User: Which surface of this polyketide cyclase from Pseudomonadota does the minibinder cover?

Target: MTEYRLLTIWRIEAPLEAVYAAIHDSPRWPDWWPGVQKVELVSTGDADGVNSVLRYFLHGRLPYRMAFEVRATRIEKCVAIEGSVQGDLAGIGRWRFSRQGEVSIVEYEWHVLGTRWWMKLIAPFARPMFIRNHGIVMRQGAEGLARRLGAPLVSQENIDLMAEA

Starting binder: MKLSKEELYDLFAKGLPIVKKNGDKEDIKQFVEVMKAIVVYSHGDLNEEFYEMFKKIIEAQGLDPDDYFV

Expert: It covers a largely hydrophobic helical patch, including the target's Trp117, Trp118, Ile122, Phe125 and Met129, bordered by Arg116 and a loop carrying Pro63 and Tyr64. The binder's first two helices supply most contacts. All structures and binding effects here are computed estimates, untested by experiment.

User: Does the first step, L11D/F31V/I38M, improve binding over the starting design?

Expert: No, predicted binding declines sharply. The binder's Leu11, Phe31 and Ile38 normally cover the target's Trp118, Ile122, Phe125 and Met129, and the variant finds no reliable pose. Burying aspartate's charge is probably costly, though the replacements' effects cannot be separated.

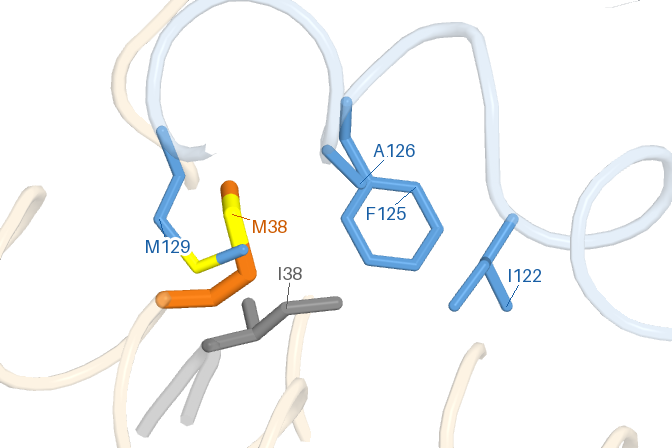
I38M beside target Ile122, Phe125 and Met129, with the old side chain gray, the new one orange and target residues blue. In every panel, a dashed line is a polar contact in that particular model; a bond that most other predictions lack is treated as absent in the text.

User: Is the E26D variant a poorer binder?

Expert: No, it is predicted to be better. In the binder's second helix, Glu26 only grazes the target's Arg116, whereas Asp26 forms a salt bridge with it. The shorter side chain apparently positions the same charge better. This becomes the current lead.

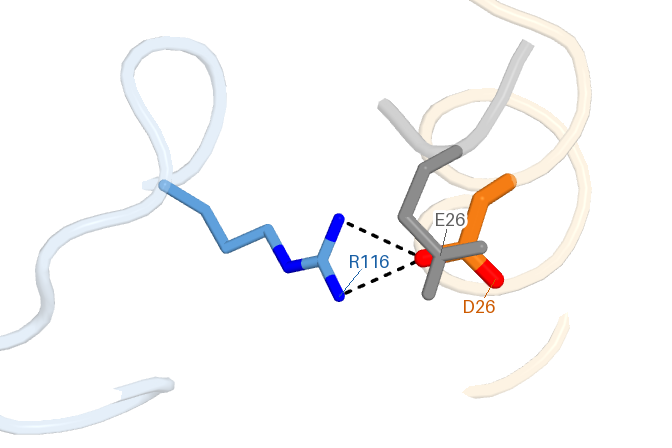
E26D beside target Arg116.

User: Could E6K/A37S give the current lead a tighter hold?

Expert: Yes, the modeled hold is tighter. Binder Ser37 keeps alanine's contacts with target Leu62 and Met129, trading Pro63 for a hydrogen bond to Tyr64's backbone, while binder Lys36 picks up Pro63. Position 6 has no lasting contact either way, so the small hydroxyl is the likelier, though unproven, contributor. Both replacements carry forward.

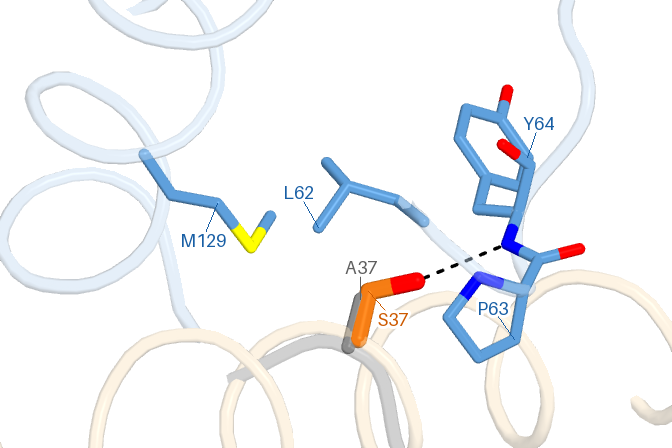
A37S among target Leu62, Pro63, Tyr64 and Met129.

User: Does E33H leave binding intact?

Expert: No, it impairs predicted binding. Glutamate and histidine at this second-helix position both rest against the target's Tyr64, so the contacts do not explain the loss.

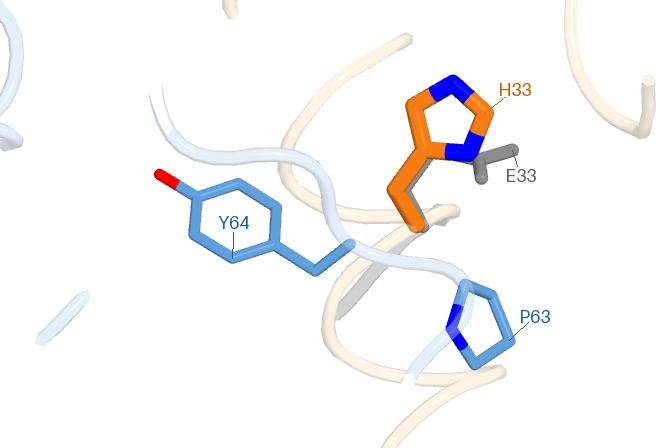
E33H beside target Pro63 and Tyr64.

User: Compared with the current lead, does K2R/E33A/S37A improve binding?

Expert: No, computed binding declines. Binder Ala37 cannot make serine's hydrogen bond, Ala33 scarcely reaches target Tyr64, and Arg2 brings positive charge near target Arg132. Binder Gln30 also leaves Tyr64. Together these plausibly outweigh Ile38's new contact with target Ala126.

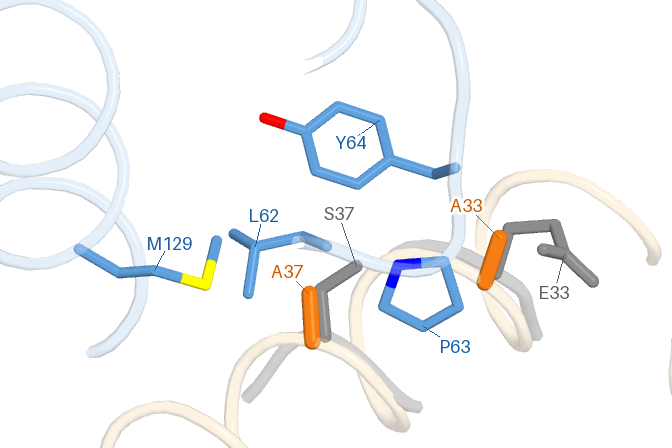
S37A and E33A near target Leu62, Pro63, Tyr64 and Met129.

User: Is L3A/D24S/I38L a poorer binder?

Expert: No, it is expected to bind better. Binder Ile38 touches only Met129 in the current lead, while Leu38 also reaches target Ile122 and Phe125, suggesting that its branching fits this hydrophobic surface better. Ala3 retains Phe125 and Glu7 joins it there, although Tyr41 leaves target Pro128. Position 24, in a binder loop, remains without steady contact. All three replacements enter the current lead, sharing the credit.

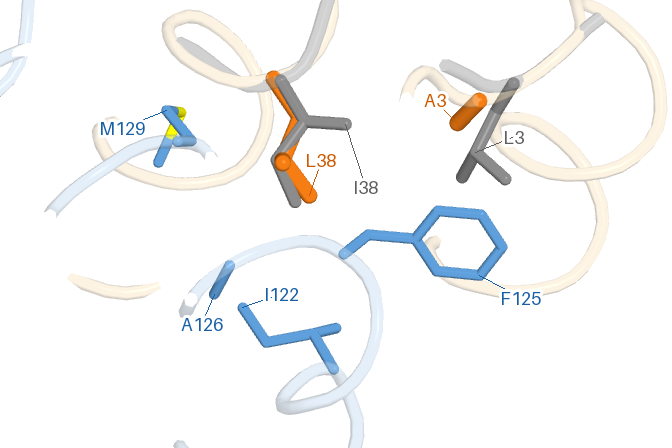
I38L and L3A near target Ile122, Phe125 and Met129.

User: Could K36Q tighten the hold?

Expert: No, the predicted hold is looser. Glutamine lies against the target's Pro63 as lysine does, and binder Val40 even gains target Leu62. Lysine's charge or length may matter, but the contacts leave the cause open.

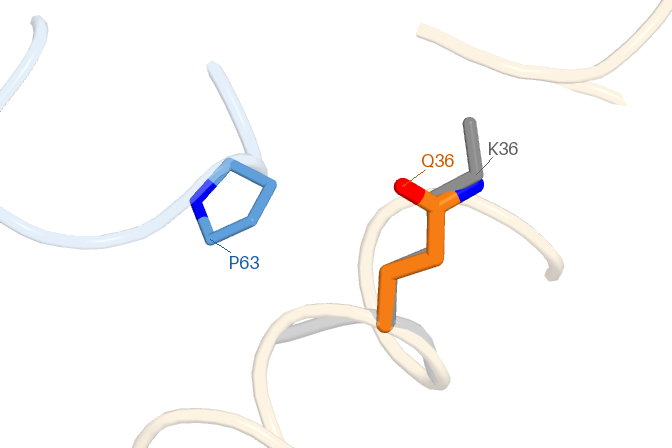
K36Q beside target Pro63.

User: Does A3L/E33H leave binding intact?

Expert: No, modeled binding suffers. Binder positions 3 and 33 keep their respective partners, Phe125 and Tyr64, but Glu7 loses target Phe125 and Leu38 loses Ile122. Since E33H is unfavorable alone, restoring leucine is not necessarily to blame.

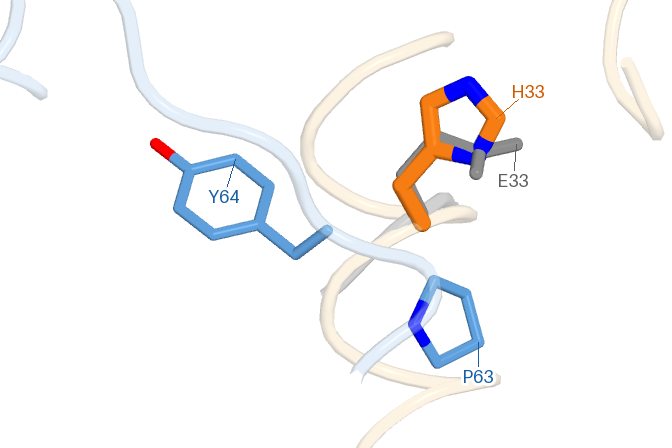
E33H next to target Pro63 and Tyr64.

User: Does binding improve with G15V/N22Y/K36Q?

Expert: No, predicted binding is on a par. In the binder's first helix, Val15 packs against target Leu121, which glycine hardly reaches, and Tyr22 keeps asparagine's contact with Trp117. Gln36 stays on Pro63. Elsewhere, binder Gln30 gains a hydrogen bond to Arg116 and Val40 reaches Leu62, while Leu38 loses Ile122. The first-helix replacements may offset the cost of K36Q, but the current lead stands.

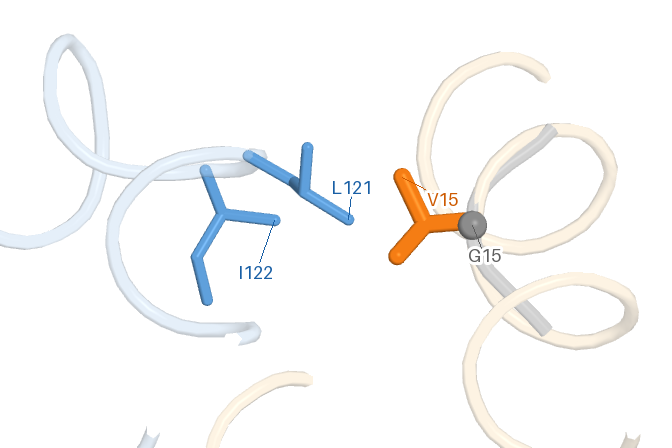
G15V beside target Leu121 and Ile122.

User: Is L11F/D27Q/F31Y a poorer binder?

Expert: Yes, far poorer in the prediction, with no dependable pose. Binder Asp27 normally forms a salt bridge with target Arg116 and a hydrogen bond to Trp118, and glutamine lacks its charge. Extra bulk at 11 and a hydroxyl at 31 could also disturb the packing around target Ile122.

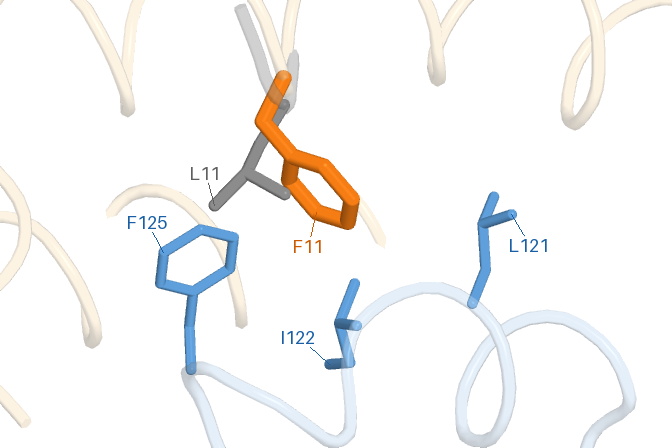
L11F near target Leu121, Ile122 and Phe125.

User: Could I58L give a tighter hold?

Expert: No, the computed hold stays similar. This position in the binder's third helix has no steady target contact with either side chain. The current lead keeps isoleucine.

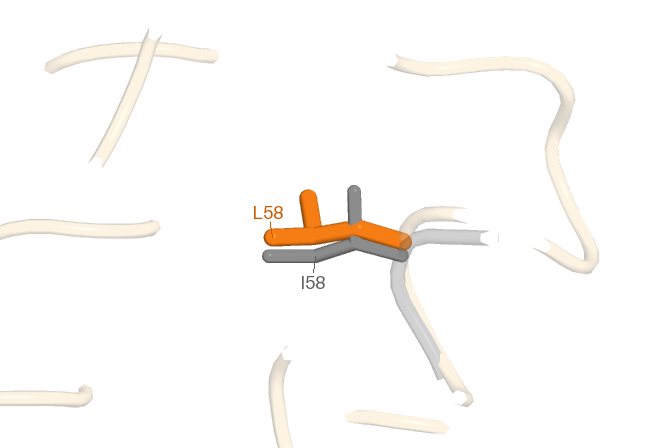
I58L, with no target residue close enough to draw.

User: Does K36G/V40P leave binding intact?

Expert: No, it severely impairs predicted binding. Binder Lys36 and Val40 both lean on target Pro63. The variant adopts a different pose, with Gly36 merely brushing Leu62 and Pro40 brushing Arg132 and Asn133. Glycine and proline both tend to destabilize helices, so the second helix may distort as well as lose contacts.

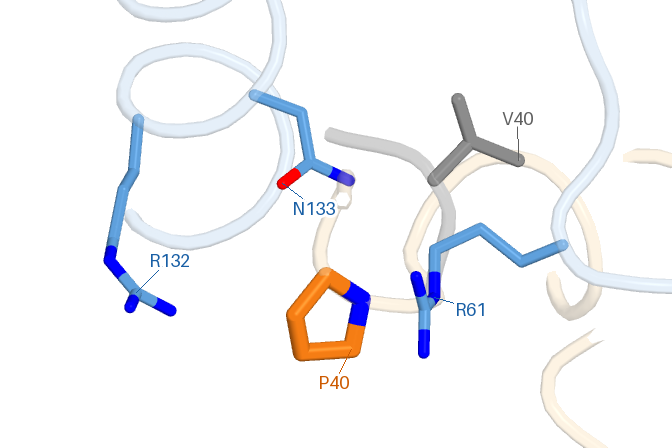
V40P near target Arg61, Arg132 and Asn133, with the earlier binder superimposed on the variant's pose.

User: Does M1I/V19M improve on the current lead?

Expert: No, expected binding drops steeply. The binder's terminal Met1 covers target Pro124 and Phe125, whereas Ile1 only skims Phe125 and Pro128. Met19 adds Trp117 to valine's Trp118 contact, and Gln30 gains a hydrogen bond to Arg116. However, binder Ile18 loses Leu121, Gln30 loses Tyr64, and Asp27 loses its hydrogen bond to Trp118. The longer methionine at 19 may displace its neighbors.

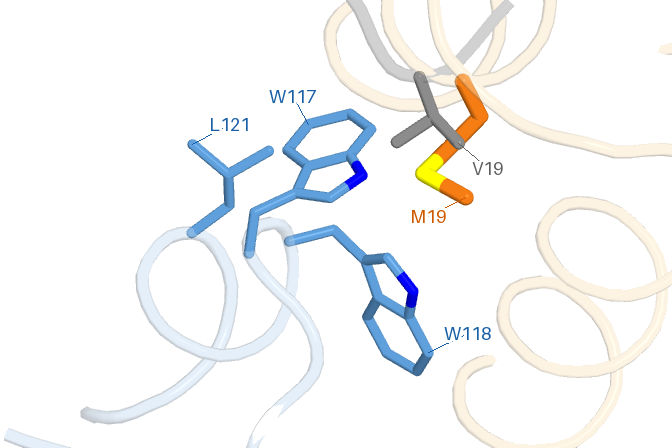
V19M beside target Trp117, Trp118 and Leu121.

User: Is E7M/D27N/Y41D a poorer binder?

Expert: Yes, it is predicted to be much poorer, and no convincing pose emerges. Binder Asn27 cannot retain the salt bridge to target Arg116, and Asp41 removes the ring lying against Met129 and Arg132. Either could matter, as could replacing Glu7 beside Phase125's ring, or rather against the aromatic side chain of Phe125.

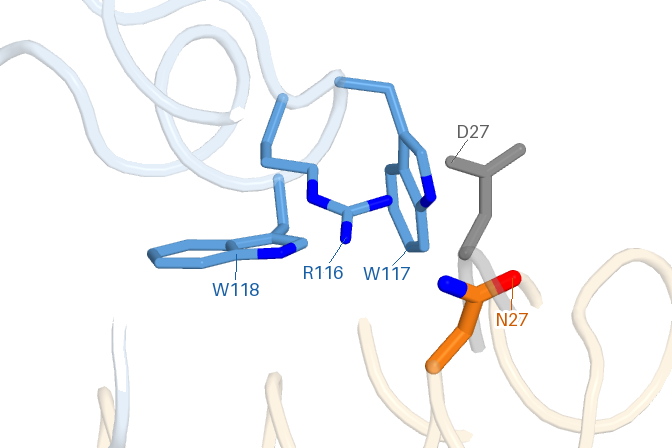
D27N near target Arg116, Trp117 and Trp118.

User: Could M1W/V34A/L38W tighten the hold?

Expert: No, the modeled hold is far looser, with no trustworthy placement. Binder Val34 normally nestles among target Tyr64, Trp118, Ile122 and Phe130. Alanine probably underfills that space, while tryptophans at 1 and 38 may crowd the surface around Phe125.

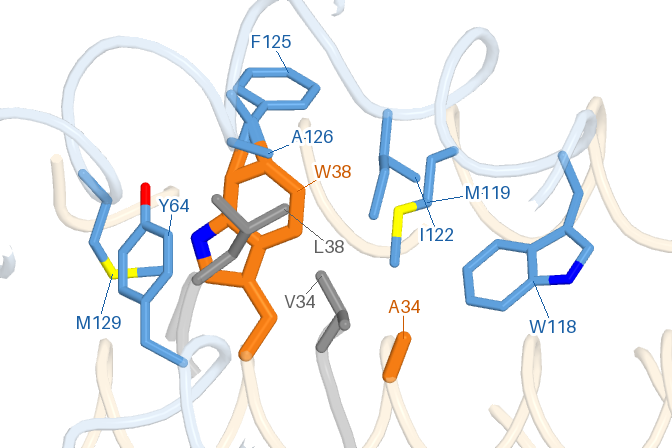
V34A and L38W among target Tyr64, Trp118, Ile122, Phe125 and Met129.

User: Does V34W alone leave binding intact?

Expert: No, predicted binding is badly impaired, again without a reliable pose. This replacement isolates binder position 34, and suggests that the hollow valine occupies cannot accommodate a large ring system.

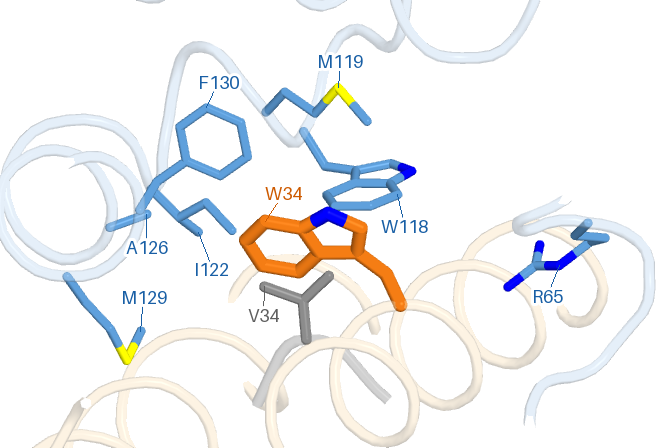
V34W among target Trp118, Ile122, Met129 and Phe130.

User: Does K2V/Y41I improve binding?

Expert: No, computed binding falls substantially. Binder position 2 remains at the fringe of target Phe125, and Ile41 keeps tyrosine's partners, Met129 and Arg132. Yet Val34 loses target Phe130 and Ser37 loses Met129. Tyrosine's flat ring may help seat the second helix, although K2V could contribute too.

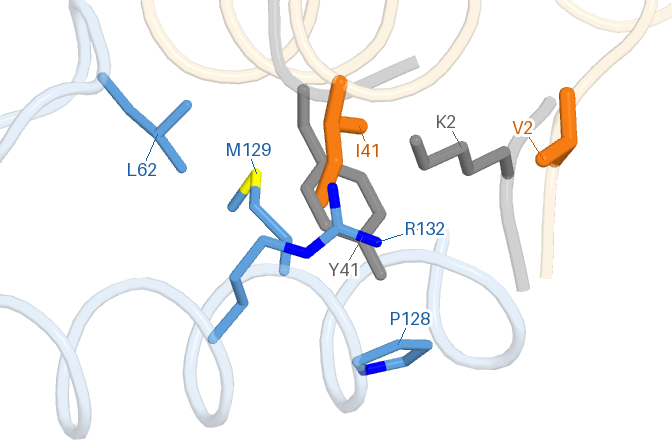
Y41I and K2V, with target Leu62, Pro128, Met129 and Arg132.

User: Which design comes out best overall?

Expert: The one carrying L3A/E6K/D24S/E26D/A37S/I38L, which is predicted to bind far better than the start, with a confidently modeled interface.

Final binder: MKASKKELYDLFAKGLPIVKKNGSKDDIKQFVEVMKSLVVYSHGDLNEEFYEMFKKIIEAQGLDPDDYFV

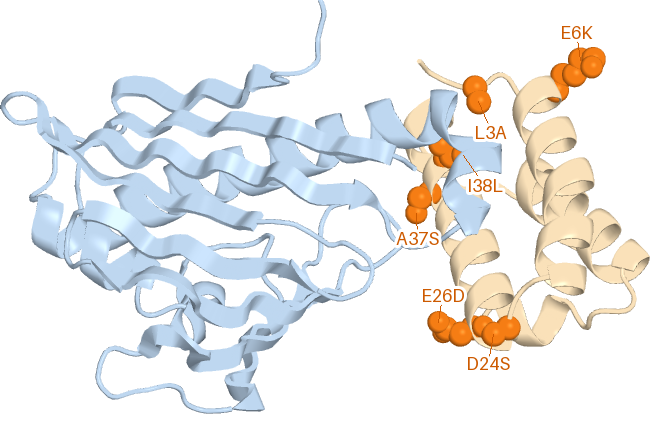
The final complex, with the target pale blue, the binder pale orange and side chains that differ from the start as orange spheres.

User: What does this target want from a binder?

Expert: The predictions favor a closely fitted hydrophobic center: binder Leu11, Phe31, Val34 and Leu38 against target Trp118, Ile122, Phe125 and Met129, flanked by Met1, Val19 and Tyr41. At the edges, they favor short acidic side chains at binder positions 26 and 27 facing Arg116, a small hydrogen-bonding serine at 37 for Tyr64's backbone, and Glu33 and Lys36 along the target's loop.

They disfavor tryptophan at 34, histidine at 33 and glutamine at 36, each tested alone. Evidence from combined replacements also cautions against burying charge, neutralizing Asp27, removing Tyr41's ring, or putting glycine and proline into the second helix.